Q: The target is a bacterial RusA family crossover junction endodeoxyribonuclease.

Target sequence: MVFEFLIPERPVSLQTKNRANLQDWKRFVACEAAKTWGNDAPIDSRDLQLTLVYLCGNDPVDIDNIIKPIQDALVGLVYADDILVTDVESRRRPLTGTYDVALCPELVLQGLASGDECVYVRVSAQPQLEDKL

Starting minibinder: NIPPDAKDVRIILQFEAIEVGGRPAMHYILTFYYKDDKGVPHVQVEDTIVPLASPKGKREIFQRLLEAKRLEQ

This is the structural model for those sequences.
């Protein structure tokens, strides 16, 4: 099982002092996810991995501060409870980087072609721990 | 264009943020590495400038990237 989508905006930091903007961001993330997830029921019976790739420009948001707002935004949509998310990977890479085209998911290529900051999001089954060490 | 029977195809994308006439744009550089049917290595480079304000240009470069991705299969 793999679910993936692209958030076509610069992420809002968990550390923002603008709480309304943070809530707007979470709603935006959920809206983008719903375009692909549709009307499916949230996952409620398996442990999950969340993967984020932030394609950034200048003065990027700290990579740890993008995790929780996005993870929380998917609760009640993609998964029933954030307790199910047992693994998180969060990576930051510049839009002006160097990339092997074959190795990039199509949504990452879409983000790179946009030239704008974005976040690639993937939700997948919990991996075997030993494969990640 | 690389030959249809090219082998060991690898395609590398690089980006540069630039200005054209004072307007922001992206310079997209695709480098194609391949071997011909005799095993001889080749390199070809494609580059494109896309204004950030051009949704059509962004769609076209995205489609080009998808085509390039298929060539490595």
């Amino acid at each position: 099982m793999v679910f993936e989508f692209l958030i076509p905006e610069r992420p809002v930091s968990l550390q923002t002092k603008n709480r309304a903007n943070l809530q707007d961001w979470k709603r935006f993330v959920a809206c983008e996810a719903a375009k692909t997830w549709g009307n499916d029921a949230p996952i409620d019976s398996r442990d999950l991995q969340l993967t984020l790739v932030y394609l950034c420009g200048n003065d990027p948001v700290d990579i740890d501060n993008i995790i929780k707002p996005i993870q929380d935004a998917l609760v009640g949509l993609v998964y029933a409870d954030d307790i199910l998310v047992t693994d998180v990977e969060s990576r930051r890479r510049p839009l002006t980087g160097t990339y092997d085209v074959a190795l990039c998911p199509e949504l990452v290529l879409q983000g790179l072609a946009s030239g704008d900051e974005c976040v690639y999001v993937r939700v997948s089954a919990q991996p075997q721990l030993e494969d990640k060490l | 264009n690389i030959p249809p029977d090219a082998k060991d195809v690898r395609i590398i994308l690089q980006f540069e943020a630039i200005e054209v006439g004072g307007r922001p744009a992206m310079h997209y550089i695709l480098t194609f590495y391949y071997k011909d049917d005799k095993g001889v290595p080749h390199v070809q480079v494609e580059d494109t400038i896309v204004p950030l304000a051009s949704p059509k240009g962004k769609r076209e470069i995205f489609q080009r990237l998808l085509e390039a991705k298929r060539l490595e299969q």

A: Every structure and outcome here is a computed prediction, not a laboratory measurement.

Q: What does Ile11 to Pro do, in the binder's first strand?

A: Predicted affinity rises, and this mutant becomes the incumbent, the design to beat. Like isoleucine, proline packs against the target's Val101 and shares a backbone hydrogen bond with it, but it also reaches Ala102. The binder's Leu65 and Lys69 gain contacts on this patch, and its Glu72 no longer sits near the like charge of the target's Asp100. The rigid ring may help seat the strand.

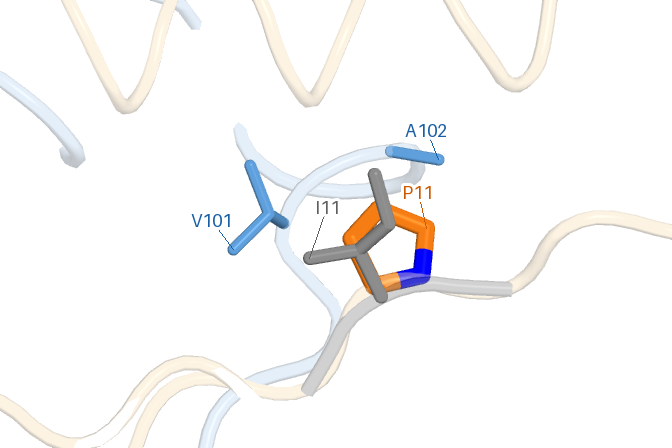
Ile11 to Pro, with the old side chain in gray, the new one in orange and the target's Val101 and Ala102 in blue. These views use one predicted model apiece and draw its polar contacts as dashes; the discussion ignores those that don't recur across predictions.

Q: And Glu72 to Leu, in the binder's helix?

A: It is a poorer predicted binder. Leucine rests against the target's Ala102 as glutamate does, but the binder's Lys69 loses its packing there. A branched hydrophobic side chain may fit this spot awkwardly.

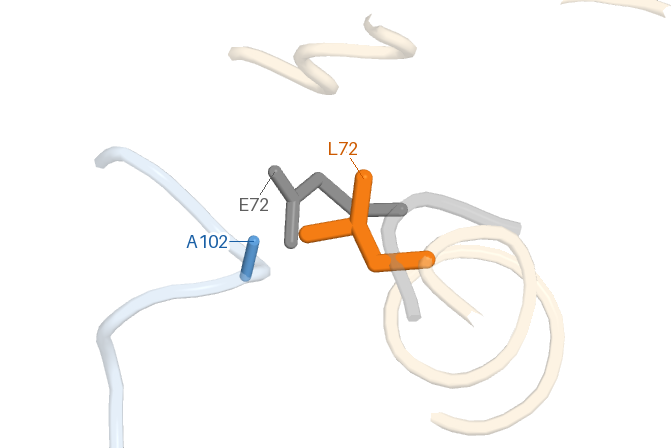
Glu72 to Leu, beside the target's Ala102.

Q: What about Glu72 to Gln?

A: Predicted affinity holds about level, so the incumbent stays. Glutamine keeps the contact with the target's Ala102, and removing the charge at similar size seems to offer little.

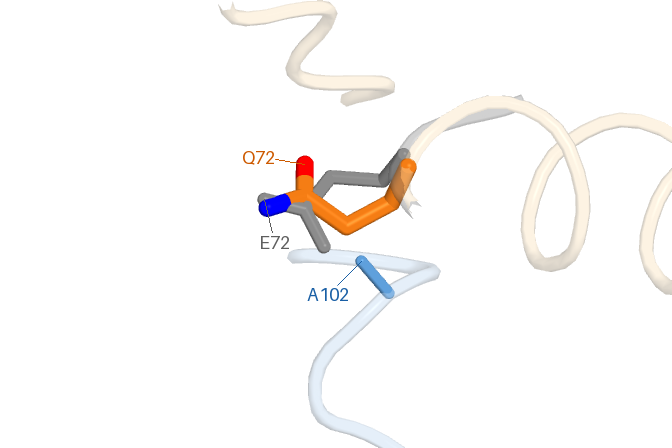
Glu72 to Gln, with the target's Ala102.

Q: How does Ile12 to Phe fare, in the first strand?

A: The calculation has no real preference, and Ile12 remains. The ring keeps isoleucine's contact with the target's Asp100 and adds Thr98, while the binder's Phe15 gains the target's Gly115. Some packing on the target's Val101 and Ala102 is lost, which may cancel those gains.

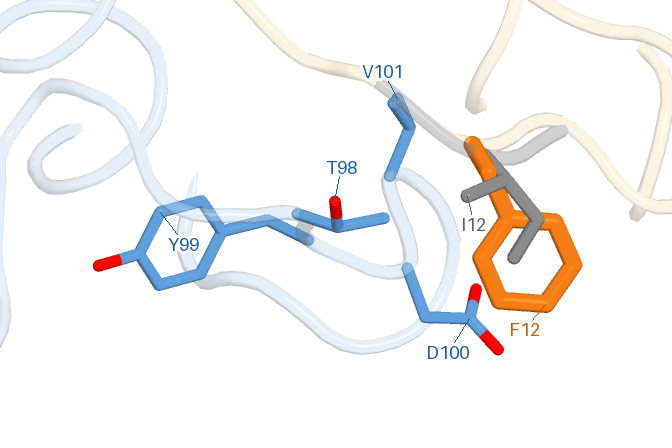
Ile12 to Phe, along the target's Thr98, Tyr99, Asp100 and Val101.

Q: Back in the helix, what comes of Glu72 to Ala?

A: Predicted affinity increases, and Ala72 joins Pro11 in the incumbent. Alanine only grazes the target's Ala102, where glutamate packs, and the binder's Pro11 and Lys69 also lose packing there. The contacts do not explain the gain. Given the leucine and glutamine results, a small residue that favors helix may simply fit best.

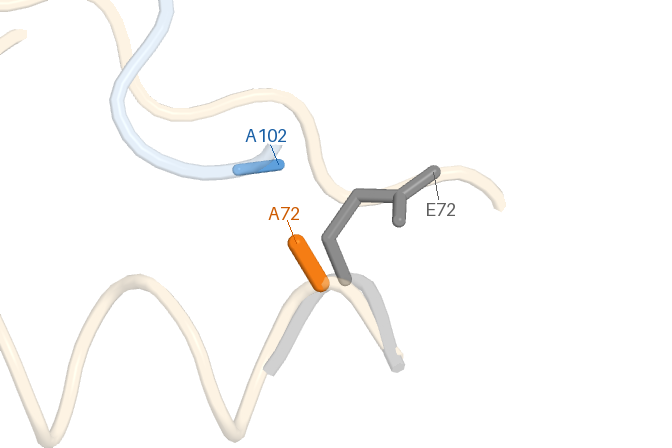
Glu72 to Ala, next to the target's Ala102.

Q: What does Gln14 to Glu do in the first strand?

A: It leaves predicted affinity much the same and is not kept. Either side chain lies against the target's Thr98, and the added charge finds no partner.

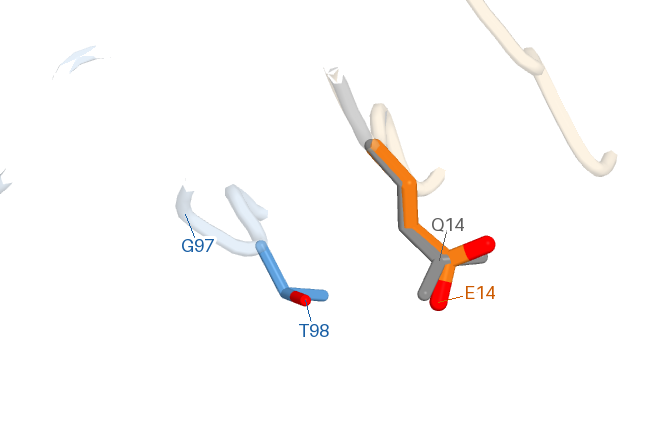
Gln14 to Glu, near the target's Gly97 and Thr98.

Q: And next door, Phe15 to Pro?

A: The calculation favors it, so Pro15 is carried forward. Phenylalanine touches the target's Leu95, Thr96, Tyr99 and Leu112, whereas proline keeps only Leu95 and Thr96. However, the binder's Met26, Tyr28 and Phe62 gain packing on the target's Gly115, Leu112 and Ala113, respectively. Removing the bulky ring may let the rest of the binder settle against the target's helix.

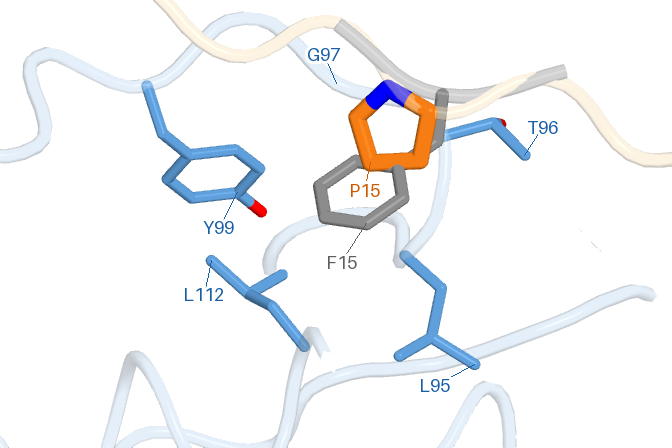
Phe15 to Pro, among the target's Leu95, Thr96, Gly97, Tyr99 and Leu112.

Q: What happens with Leu52 to Arg, in a binder loop?

A: Predicted affinity hardly moves, and Leu52 stays. Arginine trades leucine's packing on the target's Gly115 for a hydrogen bond to that backbone and a salt bridge with Asp116. The binder's Tyr28 meanwhile loses packing on the target's Leu112. The new polar contacts may only repay the cost of shedding water.

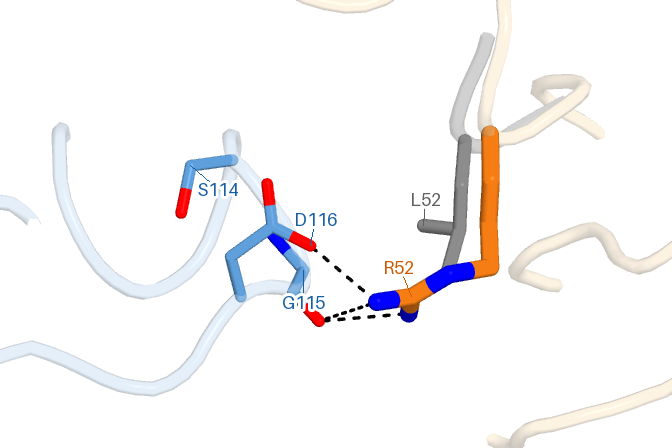
Leu52 to Arg, by the target's Ser114, Gly115 and Asp116.

Q: How about Ile61 to Met, in the helix?

A: This mutant is neither favored nor disfavored, so it is set aside. Both hydrophobic side chains cover the target's Ala113, although with methionine the binder's Phe62 no longer reaches that residue.

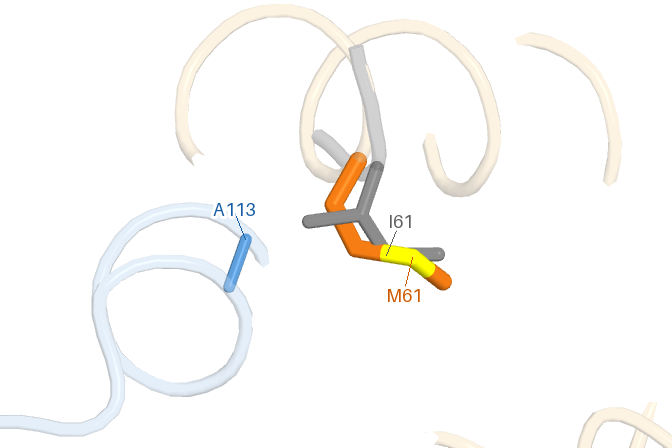
Ile61 to Met, facing the target's Ala113.

Q: Further along the helix, what does Ala68 to Val do?

A: Predicted affinity falls sharply, and the incumbent keeps Ala68. Alanine just brushes the target's Val101. The valine mutant cannot be placed reliably on the target, so its contacts are unknown. There may be no room for a branched side chain, and valine also suits a helix less well.

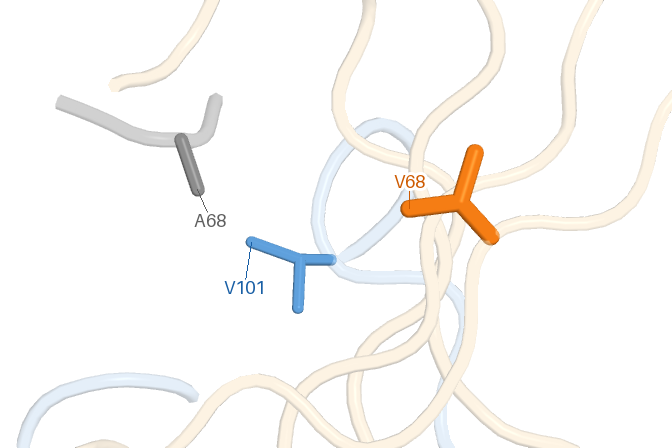
Ala68 to Val, laid onto the incumbent's pose near the target's Val101.

Q: And Lys69 to Arg, one residue on?

A: It is about as good a predicted binder, and Lys69 is retained. Lysine hydrogen bonds to the backbone of the target's Ala102 and Cys104 and lies against Glu106 and Leu109. Arginine keeps Cys104 and Leu109 and adds Val101, while the binder's Phe62 picks up the target's Glu106. It looks like an even exchange.

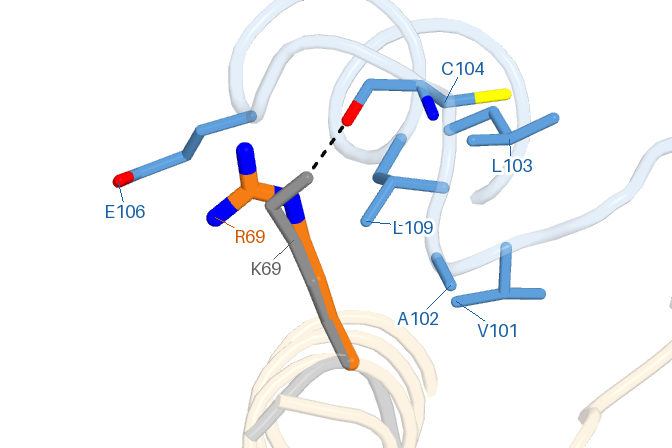
Lys69 to Arg, with the target's Val101, Ala102, Leu103, Cys104, Glu106 and Leu109.

Q: What is the effect of Phe62 to Leu, also in the helix?

A: Predicted affinity is essentially unchanged, as is the incumbent. Leucine meets the same target residues as phenylalanine, Leu109, Gln110 and Ala113, so an aromatic ring appears unnecessary.

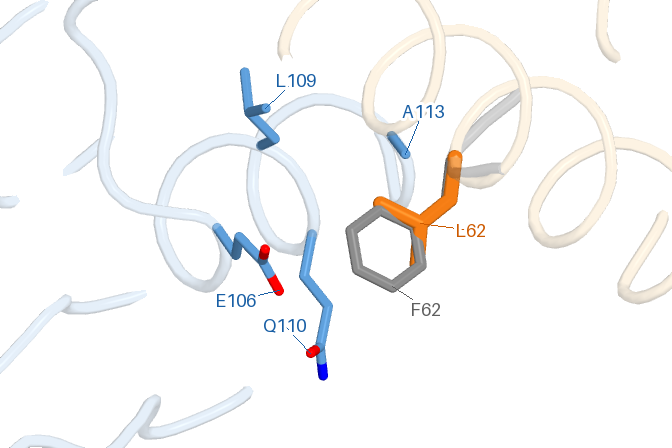
Phe62 to Leu, opposite the target's Glu106, Leu109, Gln110 and Ala113.

Q: In the first strand, how does Arg10 to Tyr compare?

A: The calculation rates the two alike, and Arg10 stays. Arginine's salt bridge with the target's Asp100 gives way to a glancing contact, while the binder's Lys69 gains packing on the target's Ala102. That salt bridge seems dispensable.

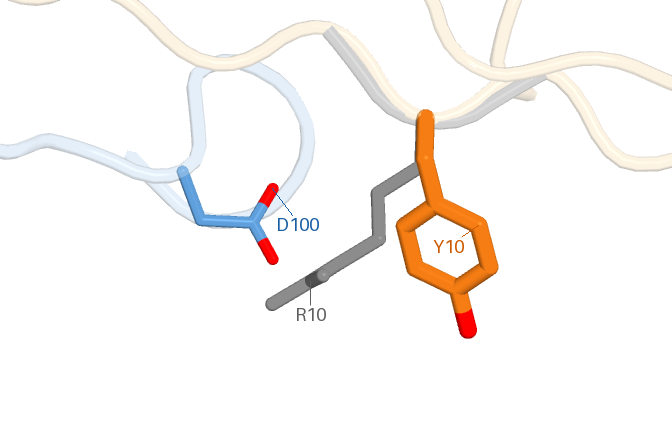
Arg10 to Tyr, beside the target's Asp100.

Q: What about Phe62 to Asn, in the helix?

A: Predicted affinity stays roughly where it is, and the substitution is dropped. The small, polar asparagine still touches the target's Gln110 and Ala113 but loses Leu109. Perhaps the binder's Leu65 and Lys69 cover that leucine well enough.

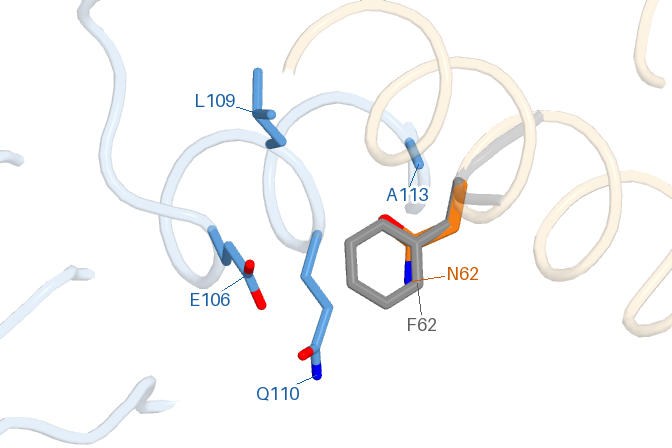
Phe62 to Asn, with the target's Glu106, Leu109, Gln110 and Ala113.

Q: And Tyr28 to Gln, in the second strand?

A: It makes a comparable predicted binder, so Tyr28 remains. Tyrosine packs against the target's Leu112 and Ala113 and hydrogen bonds to their backbone, whereas glutamine keeps only the bond to Leu112. The binder's Pro15 and Phe62 also lose some packing, but its Leu65 and Lys69 gain contact with the target's Val101 and Ala102, which may compensate.

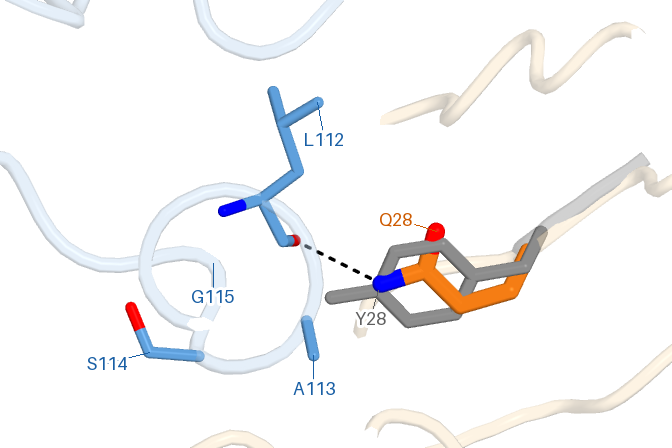
Tyr28 to Gln, near the target's Leu112, Ala113, Ser114 and Gly115.

Q: What does Gln14 to Asn do, back in the first strand?

A: Predicted affinity shows no clear shift, and Gln14 is kept. Both amides touch the target's Thr98 and hydrogen bond to it, so the shorter one apparently reaches far enough.

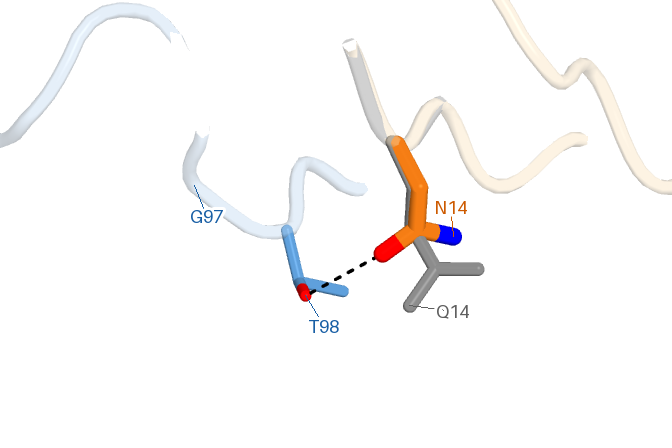
Gln14 to Asn, by the target's Gly97 and Thr98.

Q: And its neighbor, Leu13 to Tyr?

A: This substitution is disfavored by the calculation. Tyrosine preserves leucine's backbone hydrogen bond with the target's Tyr99 and its packing on Leu112. Yet the binder's Pro15 comes away from the target's Leu95 and Thr96, and the binder's Tyr28 loses its hydrogen bond to the target's Leu112. The larger ring may wedge the surfaces apart.

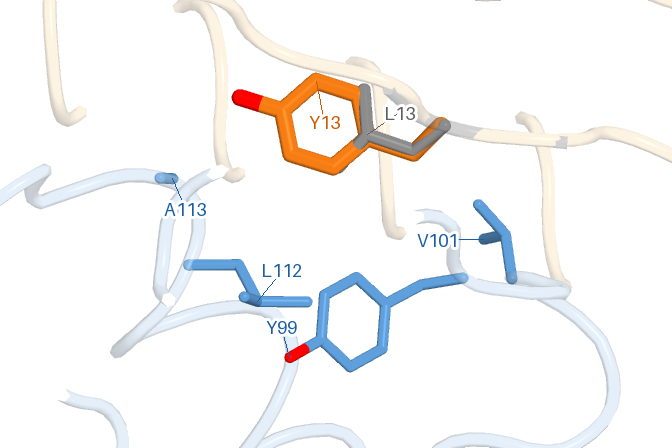
Leu13 to Tyr, among the target's Tyr99, Val101, Leu112 and Ala113.

Q: Which design comes out best overall?

A: The one combining Ile11 to Pro, Phe15 to Pro and Glu72 to Ala. It is a far better predicted binder than the start, and its interface is modelled with confidence.

Its sequence: NIPPDAKDVRPILQPEAIEVGGRPAMHYILTFYYKDDKGVPHVQVEDTIVPLASPKGKREIFQRLLEAKRLAQ

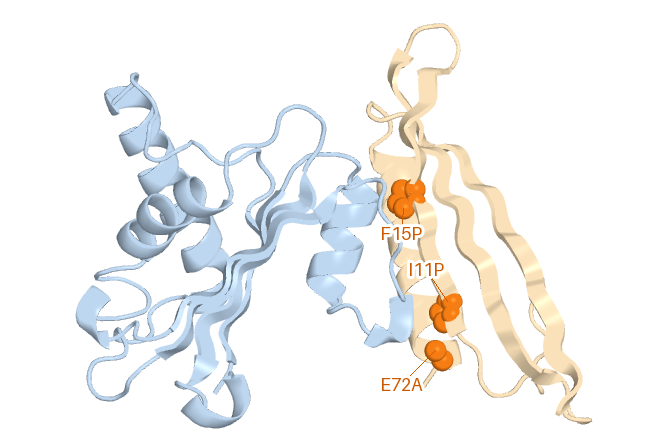
The final complex, with the target in pale blue, the binder in pale orange and the side chains that differ from the start as orange spheres.

Q: So what does this target want from a binder?

A: The predictions favor a strand that pairs with the target's loop, with backbone hydrogen bonds from binder positions 11 and 13 to the target's Val101 and Tyr99. Compact nonpolar side chains suit this strand: proline at 11 and 15, and leucine at 13 against the target's Leu112.

In the favored model, the binder's hydrophobic Ile61, Phe62, Leu65 and Leu66 also cover the target's helix from Glu106 to Ala113. Around them, the binder's Tyr28, Lys58 and Lys69 donate hydrogen bonds to the target's backbone, and Lys58 pairs with the target's Asp116. Positions 58, 65 and 66 are never varied, so their importance is inferred from contacts alone.

Binder positions 10, 12, 14, 28, 52, 61, 62 and 69 tolerate the substitutions tried, and an extra contact or salt bridge does not reliably raise predicted affinity. Near the target's Val101 and Ala102, the predictions favor small alanines at binder positions 68 and 72. They argue against tyrosine at 13, leucine at 72 and, most strongly, valine at 68.